Reading the interface between a helical minibinder and RadC

The target is the DNA repair protein RadC from Alcaligenaceae, or possibly one domain of it: MNRPAVVRDFCISLLSHEVVEKCLLLLVNTRHQLIHHEEASRGTLNQTAVYPREIAATALRHNAWGVILAHNHPSGLAQPSLADIQLTQQLRRGLALLDIRLVDHIIVAGATAISLAELGKL

The starting design is a 71-residue minibinder: MSDDSKERLRRIKNRLAKAKKRLDKLLEKLEDDEDDDNDEEKAALKEAREMVDEAFEIAMEILEEEEDDDS

Folding the sequences together gives this model.
């Protein structure tokens, strides 16, 4: 098991109290151990960007096997938007060219979290 | 960056360079065929080439950072 509850609890601890939308980047090795995490910058989150260059570069610098993306919905509604799903799929395609796996995208709303991987939306 | 990480990046860079050459050749053939009804194929290949170009540039930048900084 890749320990989904641990990932969700970690993301909730970092995002549940945020009043503005924030995005976290989690980098993992082949054993799904967290090797690095950081807040993604606003330039990285440009929703019209075709390729998430900053995320890819950070993952390569840390020699990551995989990436978990997380962000919060300050509205309190965890349901992913169409834009969330499209961004996730574009990120997955781009990272795959660099042999980096998009493991999951977690959406935090209050004290709850939803996994796009569990919803089949990767 | 470790030697293993640099070797991984060189392999990725080389693979992307080969993919770009193949995409360039495919697009050249489709563009030579003026009356062909292949606009959707051209657009898909151009998008793929753009993504491959971007990924290649990122791999090159990280490799150059490690050679310059050696940190």
């Amino acid at each position: 098991m890749n320990r989904p509850a641990v990932v969700r609890d970690f993301c909730i601890s970092l995002l549940s109290h945020e009043v503005v939308e924030k995005c976290l980047l989690l980098l993992v090795n082949t054993r799904h151990q967290l090797i690095h995490h950081e807040e993604a910058s606003r330039g990285t989150l440009n929703q019209t960007a075709v390729y998430p260059r900053e995320i890819a570069a950070t993952a390569l610098r840390h020699n990551a096997w995989g990436v978990i993306l997380a962000h919060n919905h300050p509205s309190g509604l965890a349901q992913p938007s169409l834009a969330d799903i499209q961004l996730t799929q574009q990120l997955r395609r781009g990272l795959a060219l660099l042999d980096i796996r998009l493991v999951d995208h977690i959406i935090v709303a209050g004290a709850t979290a939803i996994s796009l991987a569990e919803l089949g939306k990767l | 960056m470790s030697d293993d990480s640099k070797e991984r990046l060189r392999r990725i860079k080389n693979r992307l360079a080969k993919a770009k050459k193949r995409l360039d050749k495919l697009l050249e053939k489709l563009e030579d065929d003026e009356d062909d009804d292949n606009d959707e194929e051209k657009a898909a290949l151009k998008e793929a080439r753009e993504m491959v170009d971007e990924a290649f540039e990122i791999a090159m930048e990280i490799l150059e950072e490690e050679e310059d900084d050696d940190s």

The target site combines nonpolar residues (Y51, A57, L60, L97, L98) with charged and polar ones (R53, R61, N63, D99). The binder's first helix lies near target N63 and D99, while its second runs past target Y51, R53 and R61. All structures and outcomes here are model predictions, and experiments might show something different. Every substitution is in the binder, and each trial is built on, and compared with, the best design so far.

Problem 1. How does the starting design respond to R15Y, E54D, A55M and E65K?

Solution. It ranks far worse. Binder Y15 loses the arginine's salt bridge to target D99 and hydrogen bond to the target L97 backbone. The shorter D54 hardly reaches target R53, and K65 puts a positive charge beside target R61. New packing by binder M55 apparently cannot compensate.

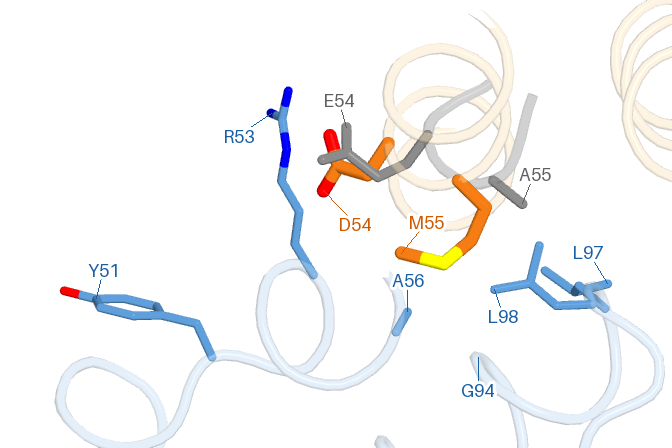
A55M and E54D near target Y51, R53 and L98, with old side chains gray, new ones orange and target residues blue. Each close-up shows one of several predicted models, with close polar atoms joined by dashes; a bond that most other predictions lack is treated as absent in the text.

Problem 2. What do S5V, L16N and I58V do?

Solution. They are predicted to boost binding, and all are carried forward. Binder N16 hydrogen-bonds to the backbone of target L97, which a leucine side chain cannot do. The smaller V58 trades target Y51 for A56, and V5 still rests on target N63 without serine's hydrogen bond. The new backbone bond may help, but no substitution is isolated.

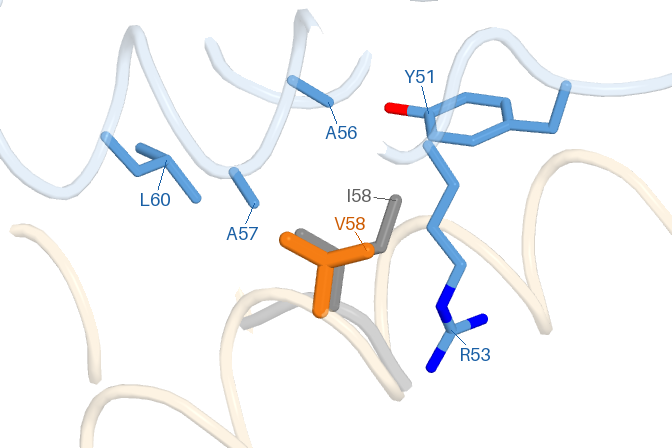
I58V beside target Y51, R53, A56 and A57.

Problem 3. How does a trial of E47R, V52A, E54M and A55S fare?

Solution. The calculation strongly disfavors it and finds no reliable pose. Binder V52 and A55 previously packed against target L97, and E54 paired with target R53. Less nonpolar surface beside that leucine is one possible cause.

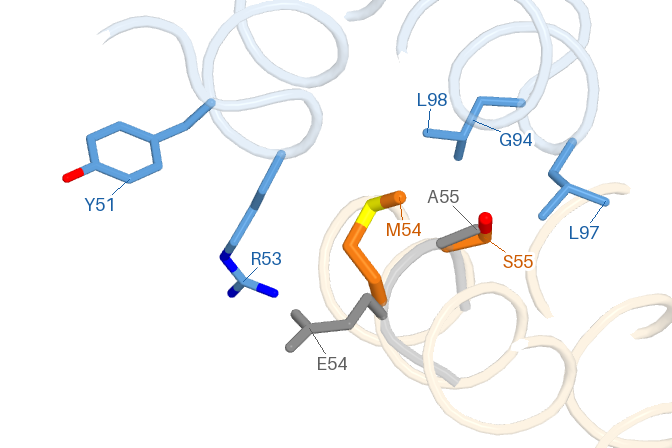
A55S and E54M with target Y51, R53, L97 and L98.

Problem 4. What follows from M51N, E57D and E66K?

Solution. The ranking is about level, so the trial 2 design stays. Binder N51 keeps target Y51 but gives up methionine's packing on target V50, R93 and L97, and D57 only grazes target R53. Binder K66 adds a hydrogen bond to the target R61 backbone, perhaps offsetting those losses.

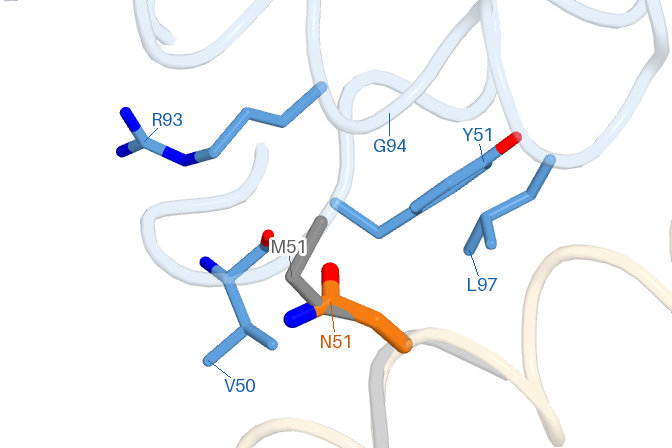
M51N among target V50, Y51, R93 and L97.

Problem 5. What about I12L, E57D, E66K and D69A?

Solution. The modelled interaction gets stronger, and this becomes the best design so far. Binder L12 packs on target D99 as well as L98, and binder A55 and V58 now also touch target L98. Binder D57 retains the salt bridge to target R53, K66 again bonds to the target R61 backbone, and A69 has no stable contact. Since trial 4 shares E57D and E66K, the difference lies in I12L, D69A, retaining binder M51, or some combination.

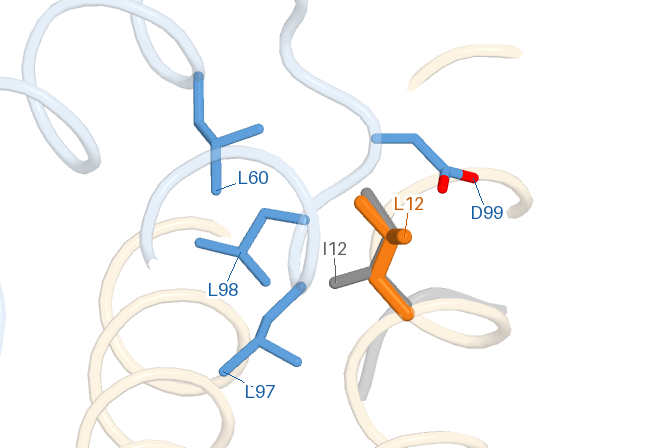
I12L beside target L60, L98 and D99.

Problem 6. How do V5T, R15V, M51I and E54Q affect that design?

Solution. They are predicted to diminish binding sharply. Binder V15 touches target L97 but cannot make arginine's hydrogen bond or salt bridge, and binder T5, I51 and Q54 lose steady contact altogether. Binder R8 picks up target D99, apparently too little to make up for this.

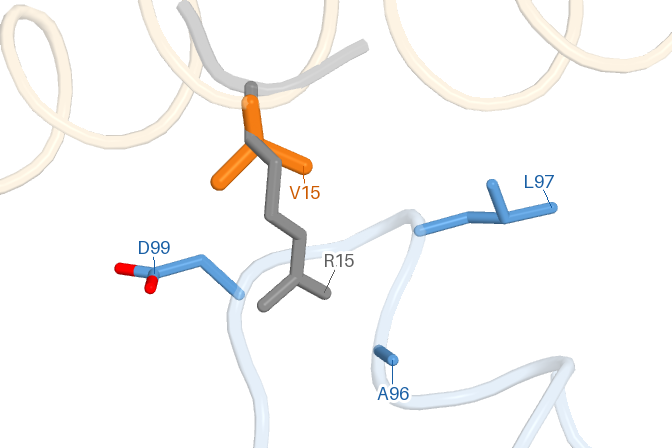
R15V near target L97 and D99, with the old binder laid onto the new pose.

Problem 7. Where do K13V, E54V and I62V place the design?

Solution. It ranks about the same, and the trial 5 design is kept. Binder V54 loses the salt bridge but still packs on target Y51 and R53, suggesting that charge is dispensable at this position. Binder V62 holds target L60 and R61 while releasing A57, and position 13 makes no steady contact either way.

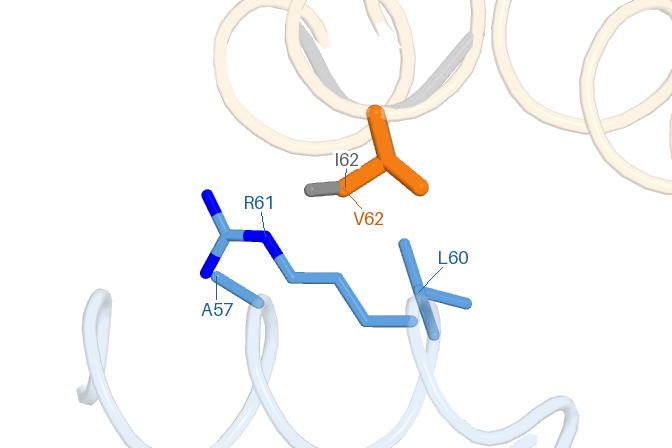
I62V facing target A57, L60 and R61.

Problem 8. What is the effect of L12R, E54H and D57E?

Solution. The design ranks much worse, with no dependable pose. Arginine puts a long, charged side chain where binder L12 packed on target L98, a likely mismatch. H54 also removes an acid beside target R53, whereas E57 merely restores the binder's starting residue.

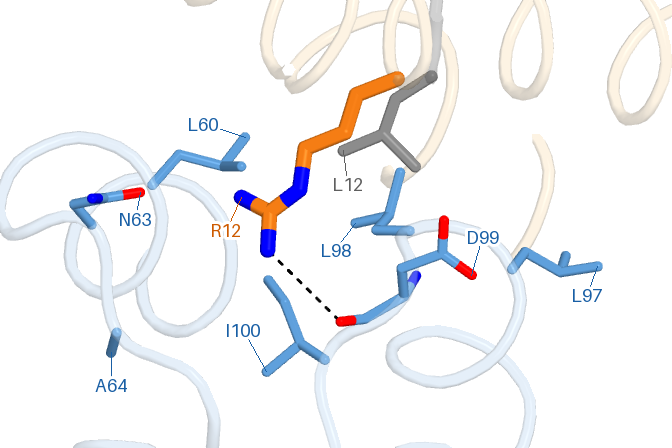
L12R near target L60, L98 and D99.

Problem 9. How does the calculation treat L9K, E50H, E54W and E65R?

Solution. It heavily disfavors them, and the binder's placement is uncertain. Binder L9 had packed on target L60, and E65 had paired with target R61, so lysine and arginine plausibly spoil a nonpolar contact and a charge pair, respectively. Binder H50 and W54 also bring rings to positions that touched target V50 and Y51.

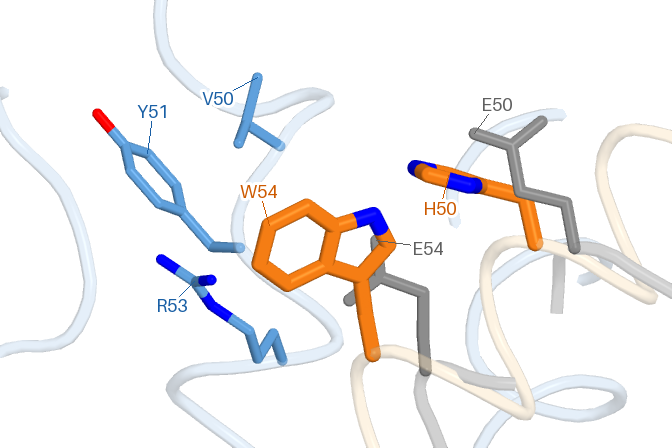
E54W and E50H alongside target V50, Y51 and R53.

Problem 10. What comes of E50A, A55S and K66N?

Solution. Predicted binding drops substantially. Binder A50 scarcely reaches target V50, and N66 loses lysine's bond to the target R61 backbone. Binder S55 keeps alanine's neighbors, target Y51, L97 and L98, though a hydroxyl may be costly in such nonpolar surroundings. The contact changes alone look modest for so large a fall.

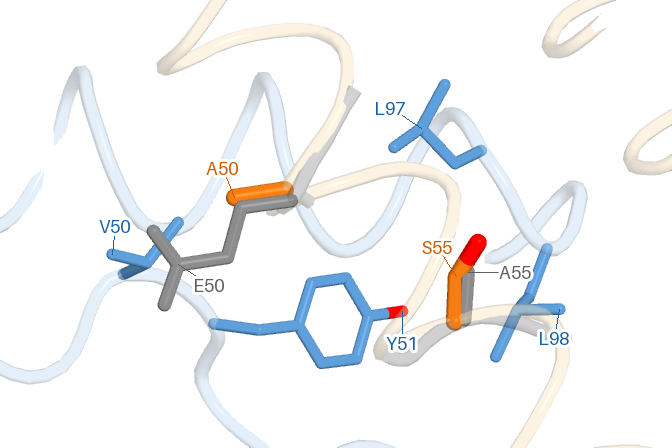
A55S and E50A with target V50, Y51, L97 and L98.

Problem 11. How does a trial of R8Q, V52I, E54W and V58Y rank?

Solution. It ranks far worse and yields no trustworthy pose. Binder V58 sat against target A56, A57 and L98, where tyrosine may be too large. Binder Q8 may not reproduce arginine's hydrogen bonds to target N63 and the A64 backbone, while I52 and W54 add further bulk.

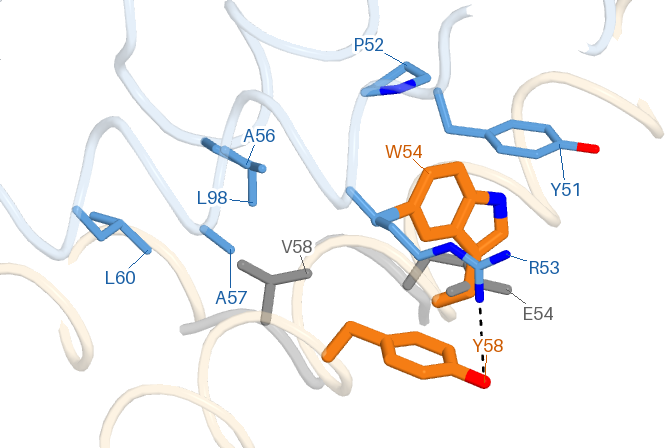
V58Y and E54W near target Y51, R53, A57 and L98.

Problem 12. What happens with R15K, M51H and E61K?

Solution. The modelled interaction gets much weaker, and the binder shifts. Binder K15 touches target D99 but lacks arginine's salt bridge and backbone bond, despite having the same charge. Binder H51 loses methionine's packing, and K61 loses the salt bridge to target R61. The first helix also lets go of target N63.

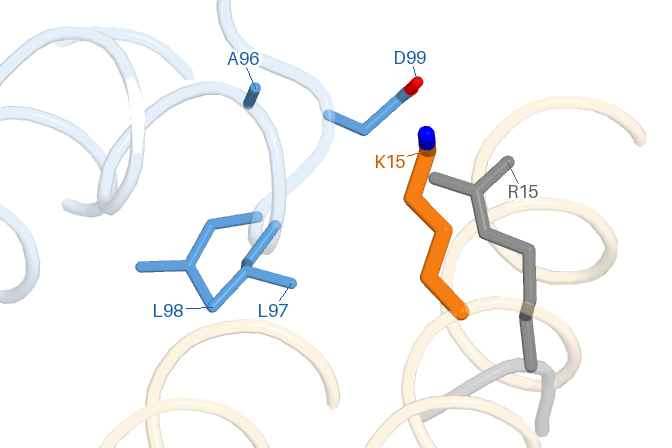
R15K beside target L97 and D99.

Problem 13. What do L12V, V58Q and I62Y bring?

Solution. The calculation strongly disfavors this set and cannot place the binder with confidence. The original side chains covered the nonpolar patch around target A57, L60 and L98. Shortening one, making another polar and enlarging the third could each disturb that fit.

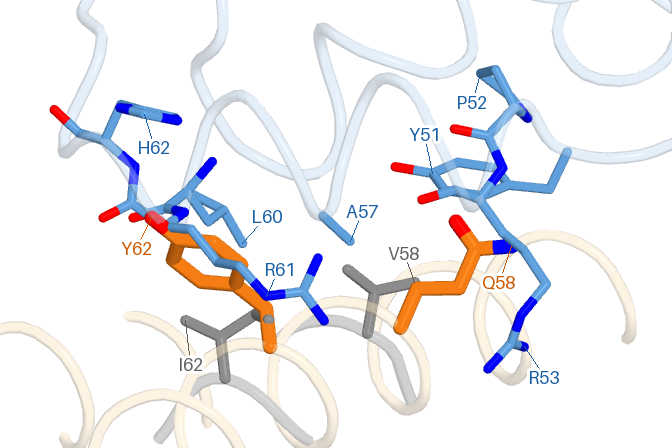
V58Q and I62Y near target A57, L60 and R61, with the variant laid onto the earlier pose.

Problem 14. How does the design take L9Q, R11M and E65D?

Solution. It ranks much worse, without a reliable pose. Binder R11 had no steady contact, so suspicion falls on the others. Q9 makes the partner of target L60 polar, and D65 may be too short to pair well with target R61.

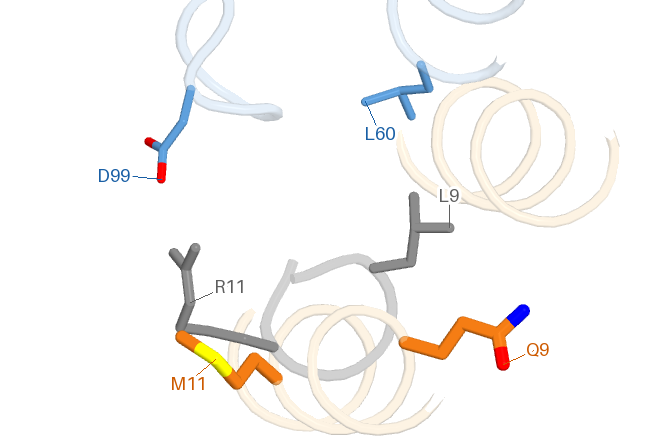
L9Q and R11M with target L60 and D99, the variant laid onto the earlier pose.

Problem 15. What results from L12K, D57E, V58E and I62W?

Solution. Binding is predicted to diminish greatly, and no clear pose emerges. Binder positions 12 and 58 both packed on target L98 and now carry charges, which are generally costly to bury. Tryptophan may also crowd the space binder I62 filled beside target L60.

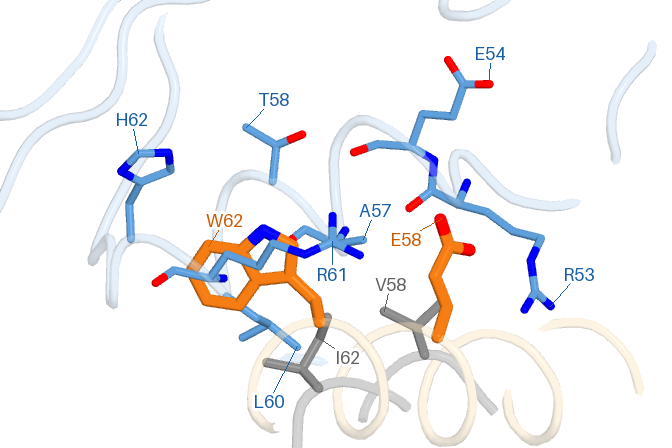
V58E and I62W near target A57, L60 and R61, with the variant laid onto the earlier pose.

Problem 16. What do R15K, A55F and D57E do together?

Solution. The design ranks far worse and moves on the target. Binder F55 reaches new partners, including target P52, L91 and L95, and K15 keeps a salt bridge to target D99. However, binder R8 loses its hydrogen bonds to target N63 and A64, and E57 barely reaches target R53. The large ring probably gains its contacts by displacing the binder.

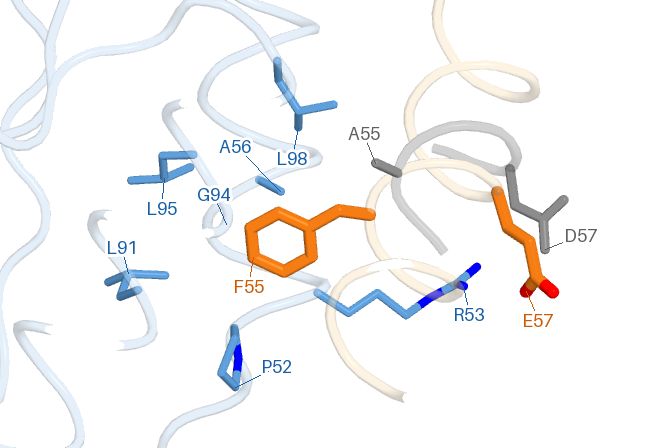
A55F and D57E with target P52, R53, L91 and L95.

Problem 17. How do R8Q, N16Q, E47A and E65P fare?

Solution. They are strongly disfavored, leaving the pose in doubt. Binder R8 and N16 supplied hydrogen bonds to the target backbone that glutamine may not match. Binder P65 cannot pair with target R61 and may distort the helix, while E47 had little contact to lose.

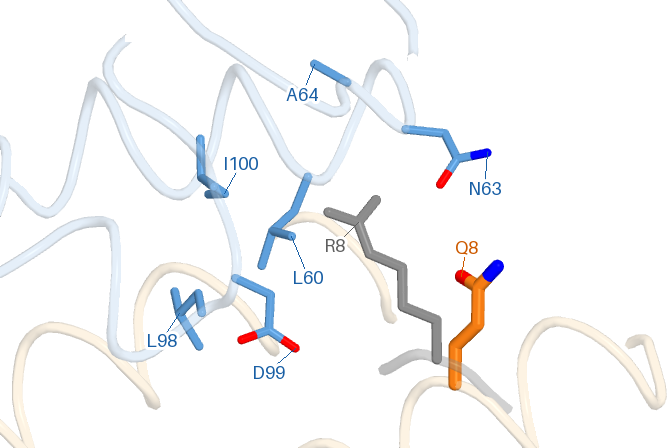
R8Q near target N63 and A64, with the variant laid onto the earlier pose.

Problem 18. What is the outcome of L12A, E61M and E65V?

Solution. The modelled interaction weakens markedly, with no convincing pose. Binder E61 and E65 both formed salt bridges to target R61, which neutral replacements cannot do. Alanine at binder position 12 probably also leaves a gap over target L98.

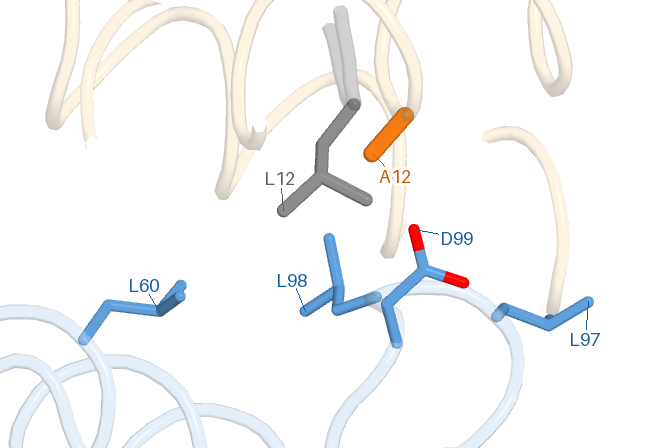
L12A beside target L60, L98 and D99.

Problem 19. How does a trial of R8N, E54Q, A55I and D57R compare?

Solution. It ranks far worse, and its placement is unresolved. Both binder acids that paired with target R53 are gone, and R57 may repel it. Binder N8 is much shorter than the arginine that reached target N63, and I55 may crowd the space alanine occupied.

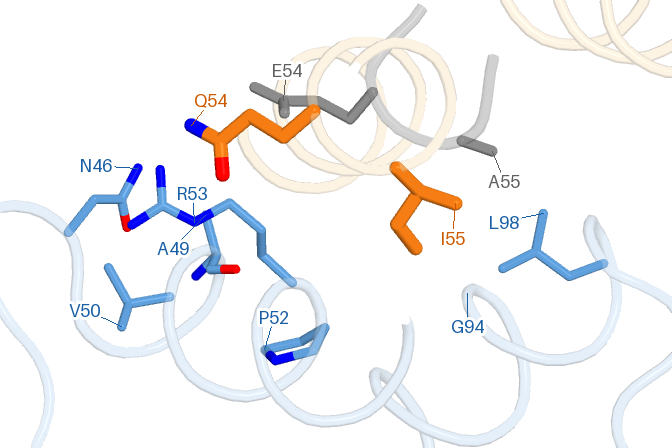
A55I and E54Q near target V50, R53 and L98.

The overall best is the trial 5 design, which ranks better than the start and has a confidently predicted interface. It carries S5V, I12L, L16N, E57D, I58V, E66K and D69A: MSDDVKERLRRLKNRNAKAKKRLDKLLEKLEDDEDDDNDEEKAALKEAREMVDEAFDVAMEILEEKEDADS

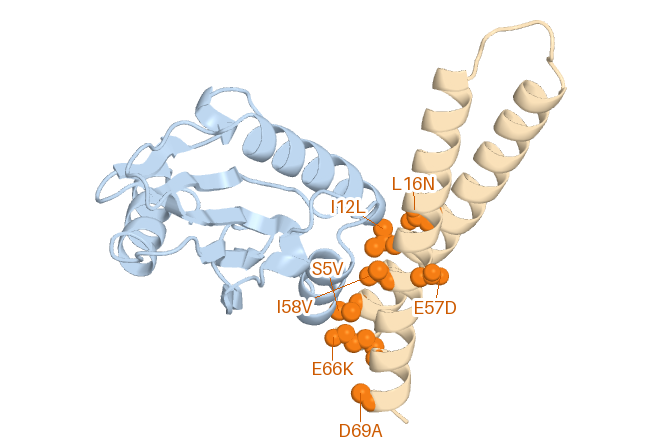
The whole final complex, with the target pale blue, the binder pale orange and side chains that differ from the start as orange spheres.

The predictions favor a closely fitted nonpolar core over target A57, L60, L97 and L98: leucine at binder positions 9 and 12, valine at 52 and 58, alanine at 55, and isoleucine or valine at 62. Methionine at 51 extends this packing, although asparagine is tolerated in one combination.

Around that core, they favor binder R8 reaching target N63 and the A64 backbone, R15 pairing with target D99, and hydrogen bonds to the target backbone from R15, N16 and K66. Acids at binder positions 57, 61 and 65 complement target R53 and R61, while position 54 accepts glutamate or valine.

The calculation disfavors designs with charged, polar or bulky aromatic replacements in the core, with substitutes for binder R8 or R15, or with positive charges replacing the acids that face the target's arginines. Because the substitutions always come in groups, these preferences are inferences from recurring patterns.